Designing a minibinder for a KaiC-like domain-containing protein from Haloferax

Target sequence: MDRLGSEELQTVLVLDGGVSAPTGGLVNGSNVRLIALDFSPRGTETPTEWGRRLGFEPSALAVVTTDARSVDSFDAEMIQQVRSPADLTGIGVEATKLLDTWGEETAATPCVVLDSLTVLFQYTQLQPLYQFLHALTTRIANIGGYGIAFLDPLTQDQQTVRSIASLFDATAERTDGDEWQIRPR

Starting binder: GEEEELQEDLKYLKIFLDDAVMSVANSSIETMENSRDFLLDLIKFHPDGKDVLLEFAAKVEKLIEEKKAQ

Structure prediction before any mutation:
């Protein structure tokens, strides 16, 4: 059982400015399919890259990105393109399609990874992003999937971080290597 | 084809927007107004979804009117 399943958690906000892969201790990939909402910070490893490095087969990876041509087609089963990180509706539509497809067709648990909210805040204000995240986390919970979102807490004031965190079942902070401090809501 | 793909996109747009409208149902009038305006601004990204976006903006407007009547 992965860490989220063993903690009876579905959605987690990772408060971390680092570049480490989120599956290092949060999800065990043996029965998980990753749906990557890839808006990763410049100069960091993308969800497709760390997913492959951690041993997720291409058949277990899907990505939503602004530049489908930048994704190696051997690294992901499905590659979906949106016009801009500001297009929260487009991101939500593609994420919902992938959740529906993988939530019904396989025994594997879908896991949405949003990498990262730090980047999305450069394109969108808190209120629209809060709406988007509320809809996304609600949909994930309804289908029995997992959701992980990344936010560098030093890039937002504490009230903003608390507002976003209220939408998730827990927050997580990396303590040592692949170890996590998880604080349920 | 393109028509089947569009109808699938519109289906999932409605599903996602239902959840988004629920997210503001108990919020302040100002938050609801900002949400409505944001939905209208999204038409530029999704001109084929204009009627759906207008429908959900109208749902938010109805919530605003109900809250004003409290």
């Amino acid at each position: 059982m992965d860490r989220l399943g063993s903690e009876e958690l579905q959605t987690v906000l990772v408060l971390d400015g680092g570049v480490s892969a989120p599956t290092g201790g949060l999800v065990n990939g043996s029965n998980v399919r990753l749906i990557a909402l890839d808006f990763s910070p410049r100069g960091t490893e993308t969800p497709t890259e760390w997913g492959r490095r951690l041993g997720f087969e291409p058949s277990a990876l899907a990505v939503v990105t602004t530049d489908a041509r930048s994704v190696d087609s051997f690294d992901a089963e499905m590659i979906q393109q949106v016009r801009s990180p500001a297009d929260l509706t487009g991101i939500g539509v593609e994420a919902t399609k992938l959740l529906d497809t993988w939530g019904e067709e396989t025994a594997a648990t879908p896991c949405v990874v949003l990498d990262s909210l730090t980047v999305l805040f450069q394109y969108t204000q808190l209120q629209p992003l809060y709406q988007f995240l509320h809809a996304l986390t609600t949909r994930i919970a309804n289908i029995g999937g997992y959701g992980i979102a990344f936010l560098d807490p030093l890039t937002q004031d504490q009230q903003t971080v608390r507002s976003i965190a209220s939408l998730f079942d827990a927050t997580a902070e990396r303590t040592d290597g692949d170890e996590w401090q998880i604080r349920p809501r | 084809g393109e028509e089947e793909e569009l109808q699938e996109d519109l289906k999932y747009l409605k599903i996602f927007l239902d959840d988004a409208v629920m997210s503001v149902a108990n919020s302040s009038i100002e938050t609801m107004e900002n949400s409505r305006d944001f939905l209208l601004d999204l038409i530029k990204f999704h001109p084929d979804g204009k009627d759906v976006l207008l429908e959900f903006a109208a749902k938010v407007e109805k919530l605003i009117e109900e809250k004003k009547a409290q």

All structures and binding effects described here are computed predictions, not experimental measurements.

1. Q: Does S23Y make the starting design a weaker binder? A: Not weaker, just about equivalent in the prediction. Binder S23 rests against target H134, and tyrosine also reaches target Y130. The added contact brings no evident benefit, so the starting design remains the running best.

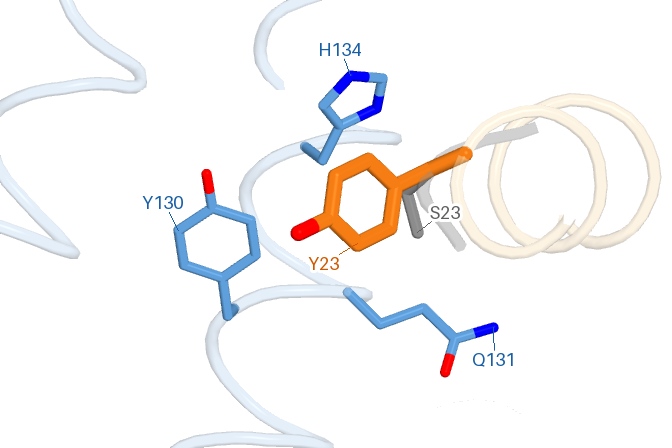
S23Y beside target Y130, Q131 and H134, with the old side chain in gray, the new one in orange and target residues in blue. Only one of the repeated predictions is pictured each time, with dashes for its possible hydrogen bonds; the discussion ignores those that don't recur across predictions.

2. Q: How does D9N change binding to the target? A: It leaves predicted binding about as it is. Binder D9 forms a salt bridge with target K97 but lies near the negative target E94. Neutral asparagine hydrogen-bonds to K97 instead, so reduced repulsion may offset reduced attraction. The binder keeps D9.

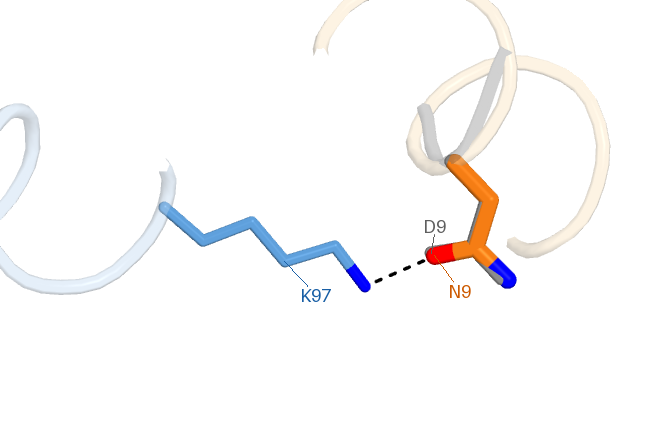
D9N beside target K97.

3. Q: Which binds more tightly, the S23A mutant or the running best? A: The mutant, by prediction. Alanine keeps the contact with target H134 and adds a backbone hydrogen bond to it. Binder I15, D19 and F38 gain contacts with target T96, R139 and Q131, respectively, although binder V24 and S35 lose their hold on Q131. Alanine favors helices and may help seat the binder's first helix. S23A is carried forward.

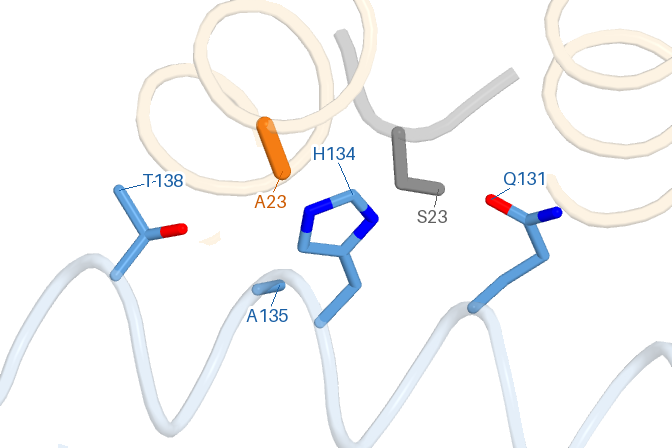
S23A with target Q131, H134, A135 and T138.

4. Q: Is the A20V mutant going to bind worse? A: No, it is expected to bind about equally. Binder A20, in the first helix, only grazes target A135, whereas valine packs against it. There seems to be room for the extra bulk but little reward, and A20 stays.

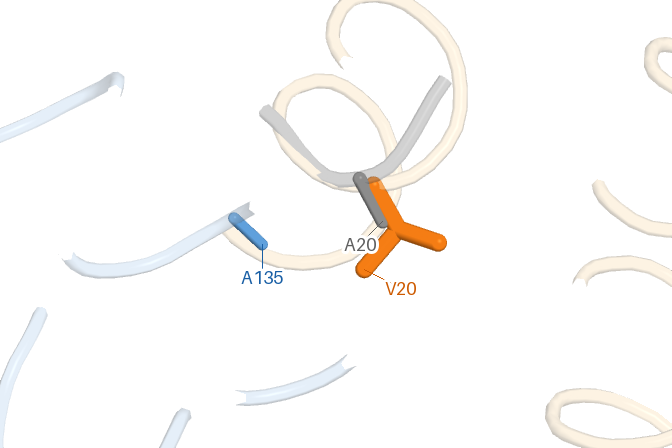
A20V beside target A135.

5. Q: Is D19K favorable or unfavorable for binding? A: Strongly unfavorable, as modelled. Binder D19, in the first helix, touches target A135 and forms a salt bridge with target R139. Lysine would put a positive charge beside that arginine. Repulsion is plausible, though the mutant yields no reliable bound structure to inspect. D19 stays.

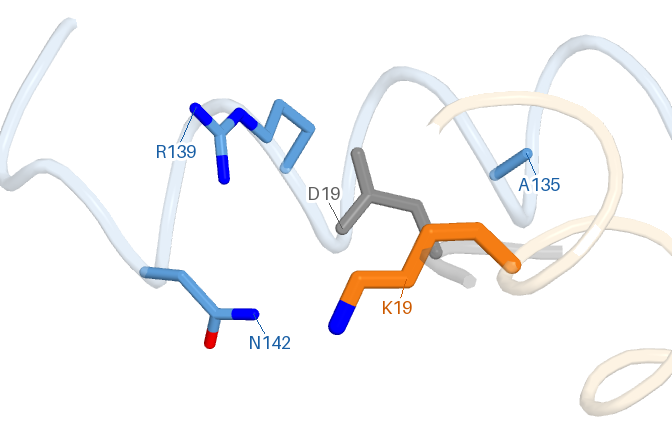
D19K with target A135, R139 and N142.

6. Q: Would Y12L disrupt binding? A: Yes, predicted binding is severely disrupted. Binder Y12 lies against T96, K97 and D100 on a target helix and hydrogen-bonds to D100. The mutant cannot be placed with confidence, perhaps because leucine lacks both the broad ring and the hydroxyl. Y12 is retained.

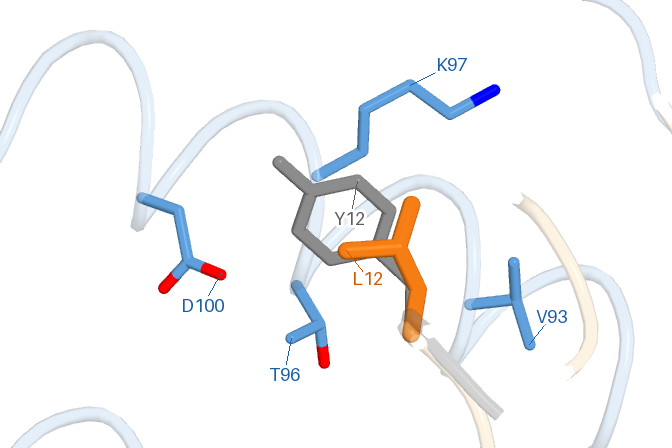
Y12L with target V93, T96, K97 and D100.

7. Q: Does F16Y make this a weaker binder? A: No, it is computed to be roughly equivalent. Binder F16 contacts G92, F132 and A135, spanning two target helices. Tyrosine keeps G92 and F132 but trades A135 for target T89 and V93. Gains and losses elsewhere may also balance out, and the running best keeps F16.

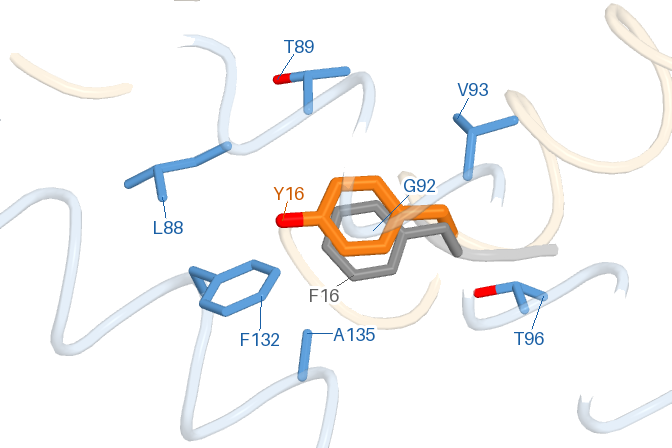
F16Y among target L88, T89, G92, V93, T96, F132 and A135.

8. Q: What does E8T do to binding? A: It leaves modelled binding essentially unchanged. Glutamate and threonine alike only brush target K97 from this early turn of the binder's first helix, which suggests that little depends on the position. E8 stays.

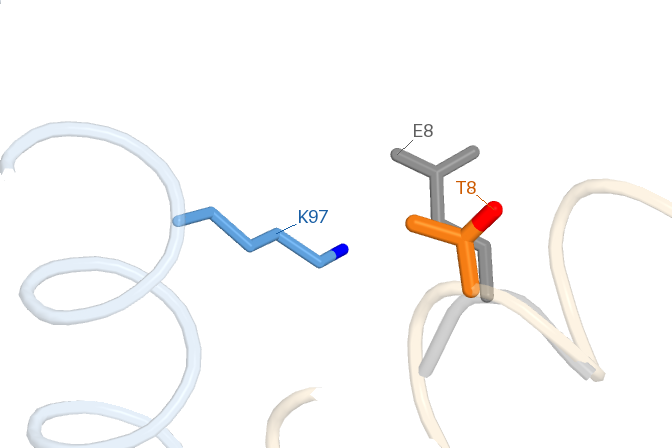
E8T beside target K97.

9. Q: Compare the F16I mutant with the running best: which binds more tightly? A: The running best, by a wide predicted margin. No dependable complex emerges for the mutant. Isoleucine is hydrophobic, but short and branched, and probably cannot cover target G92, F132 and A135 as the ring does. Since tyrosine is tolerated, aromatic shape seems to matter. The binder keeps F16.

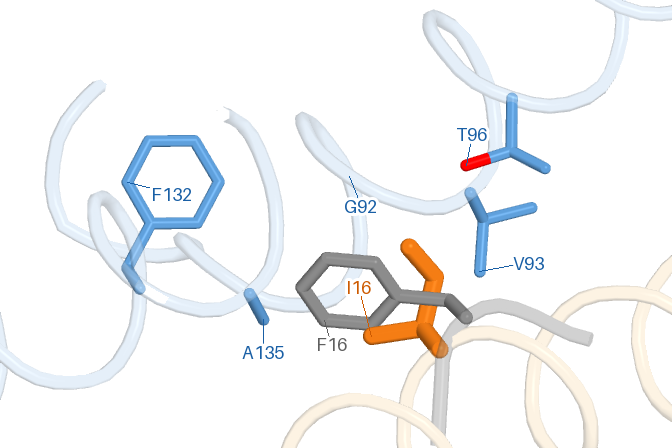
F16I with target G92, V93, T96, F132 and A135.

10. Q: Will the V24R mutant bind the target worse? A: Yes, it is predicted to be far worse. Binder V24 makes only glancing contact with target Q131 and H134, and the mutant's placement is uncertain, so the contacts do not explain the loss. A long, charged side chain may be hard to accommodate here. V24 stays.

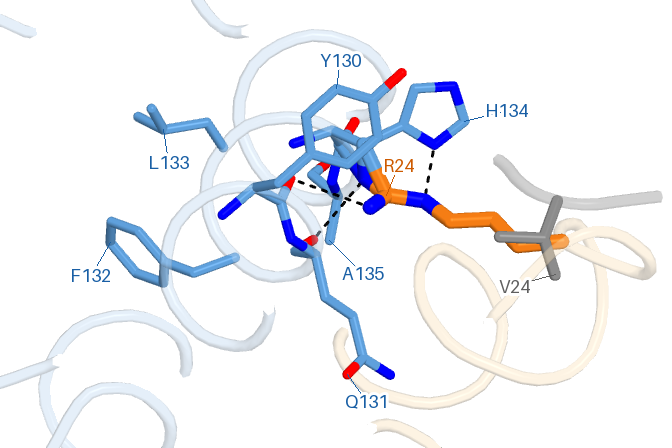
V24R beside target residues Y130 through A135.

11. Q: Is D9F a favorable or an unfavorable edit? A: Strongly favorable for predicted binding. Phenylalanine removes the negative charge near target E94 and settles against target V93. Binder E8, N34 and F38 also gain packing with target K97, Q127 and F132, respectively. Removing the charge with D9N made little difference, so the hydrophobic contact is the likelier cause. D9F joins S23A in the running best.

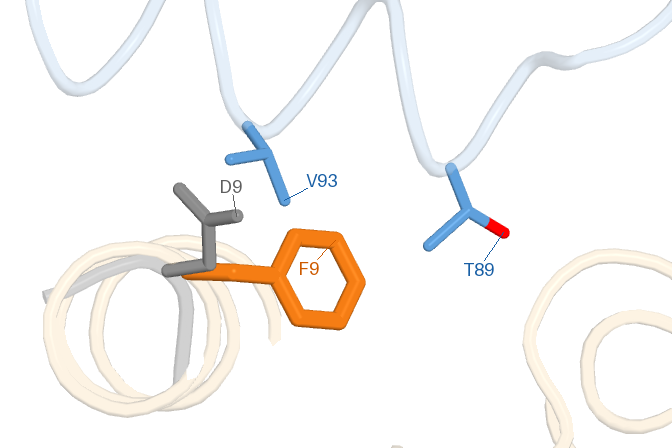
D9F with target T89 and V93.

12. Q: Would Y12Q disrupt binding to the target? A: Yes, the prediction is a large loss. Glutamine can form hydrogen bonds, but offers no ring to lay across target T96, K97 and D100, and no trustworthy bound arrangement results. Leucine fares similarly, so neither polarity nor hydrophobicity alone appears sufficient. The binder keeps Y12.

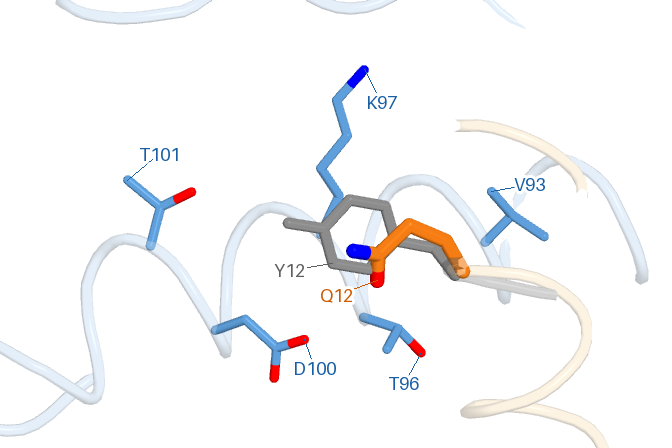
Y12Q with target V93, T96, K97, D100 and T101.

13. Q: Does F9N weaken the binder? A: Yes, it is modelled as much weaker. Asparagine hardly reaches target V93, where phenylalanine packs, and binder E8 and F38 lose their packing with target K97 and F132. Both side chains are uncharged, which again points to hydrophobic contact as the benefit. F9 stays.

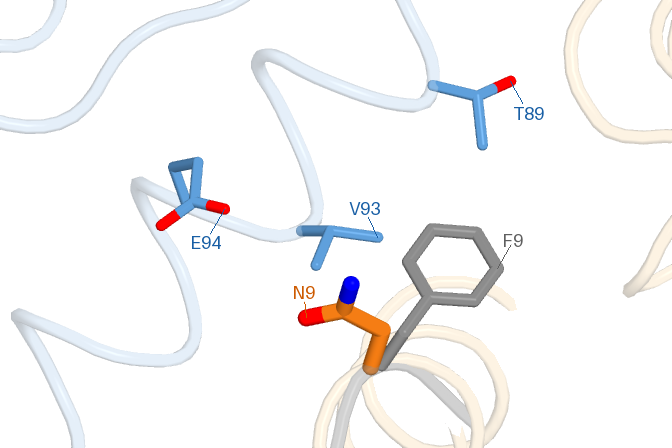
F9N with target T89, V93 and E94.

14. Q: How does F38K affect binding? A: It erodes predicted binding. From the second helix, binder F38 nestles among target L88, P128, Q131 and F132. Lysine retains only P128, and binder H46 loses packing with target D87 and T89. This largely nonpolar patch probably suits a ring better than a flexible, charged chain. F38 is retained.

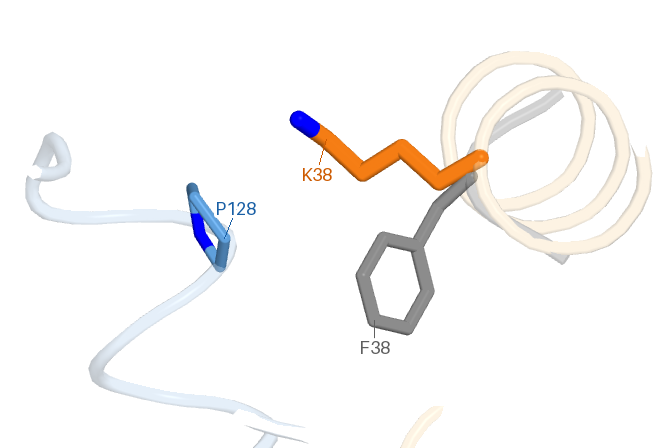
F38K beside target P128, with the old binder laid onto the new pose.

15. Q: Which holds the target more tightly, the D19R mutant or the running best? A: The running best is expected to, by far. Arginine replaces the binder's salt bridge to target R139 with a like charge, and the mutant has no convincing bound position. Together with D19K, this suggests that positive charge is poorly tolerated here. D19 stays.

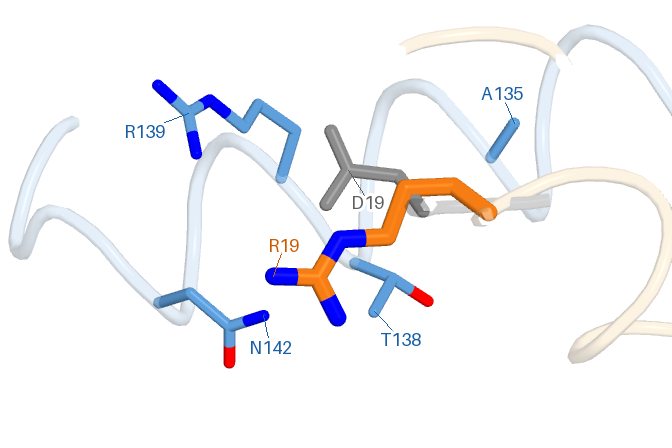
D19R with target A135, T138, R139 and N142.

16. Q: Is the L42A mutant going to bind worse? A: No, far better, according to the prediction. Both side chains touch target T89 from the binder's second helix. With alanine, binder F16 also reaches T89, binder D19 meets target A135, and binder T31 makes a backbone hydrogen bond to target Q131. The smaller residue may let the helices settle more snugly. D19 loses its salt bridge to target R139, so that bridge appears dispensable in this setting. L42A is carried forward.

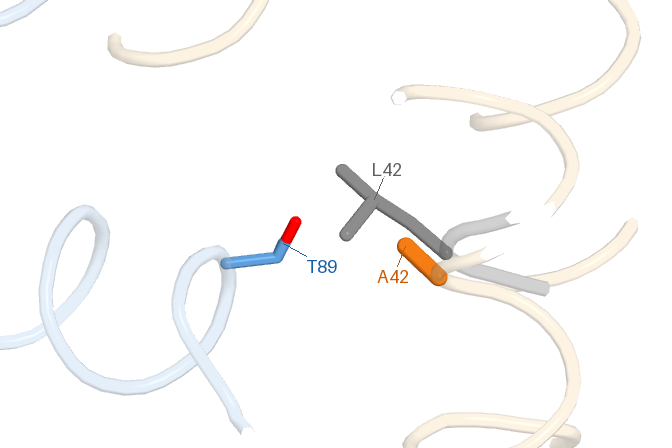
L42A beside target T89.

The best design overall combines D9F, S23A and L42A. It has a confidently modelled interface and is predicted to bind far better than the start.

Final binder: GEEEELQEFLKYLKIFLDDAVMAVANSSIETMENSRDFLLDAIKFHPDGKDVLLEFAAKVEKLIEEKKAQ

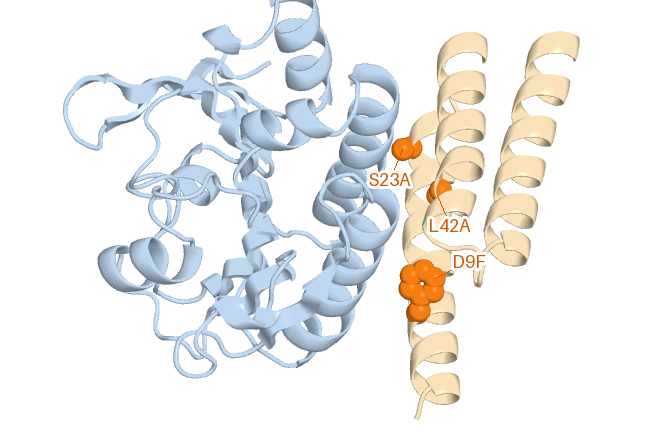
The whole final complex, with the target in pale blue, the binder in pale orange and the side chains changed by D9F, S23A and L42A as orange spheres.

What does this target want from a binder? The predictions favor an interface carried by aromatic side chains: binder F9 on target V93, binder Y12 along target T96, K97 and D100, binder F16 over target G92 and F132, and binder F38 against target L88, P128 and F132. Tyrosine also serves at binder position 16. Around these rings, the predictions favor alanine at binder positions 23 and 42, facing target H134 and T89, and support keeping binder D19 near target R139.

On the binder, the predictions argue against positive charge at position 19, arginine at 24, and the nonaromatic alternatives tried at 9, 12, 16 and 38. Extra bulk at 20 or 23 adds contact without a clear predicted gain.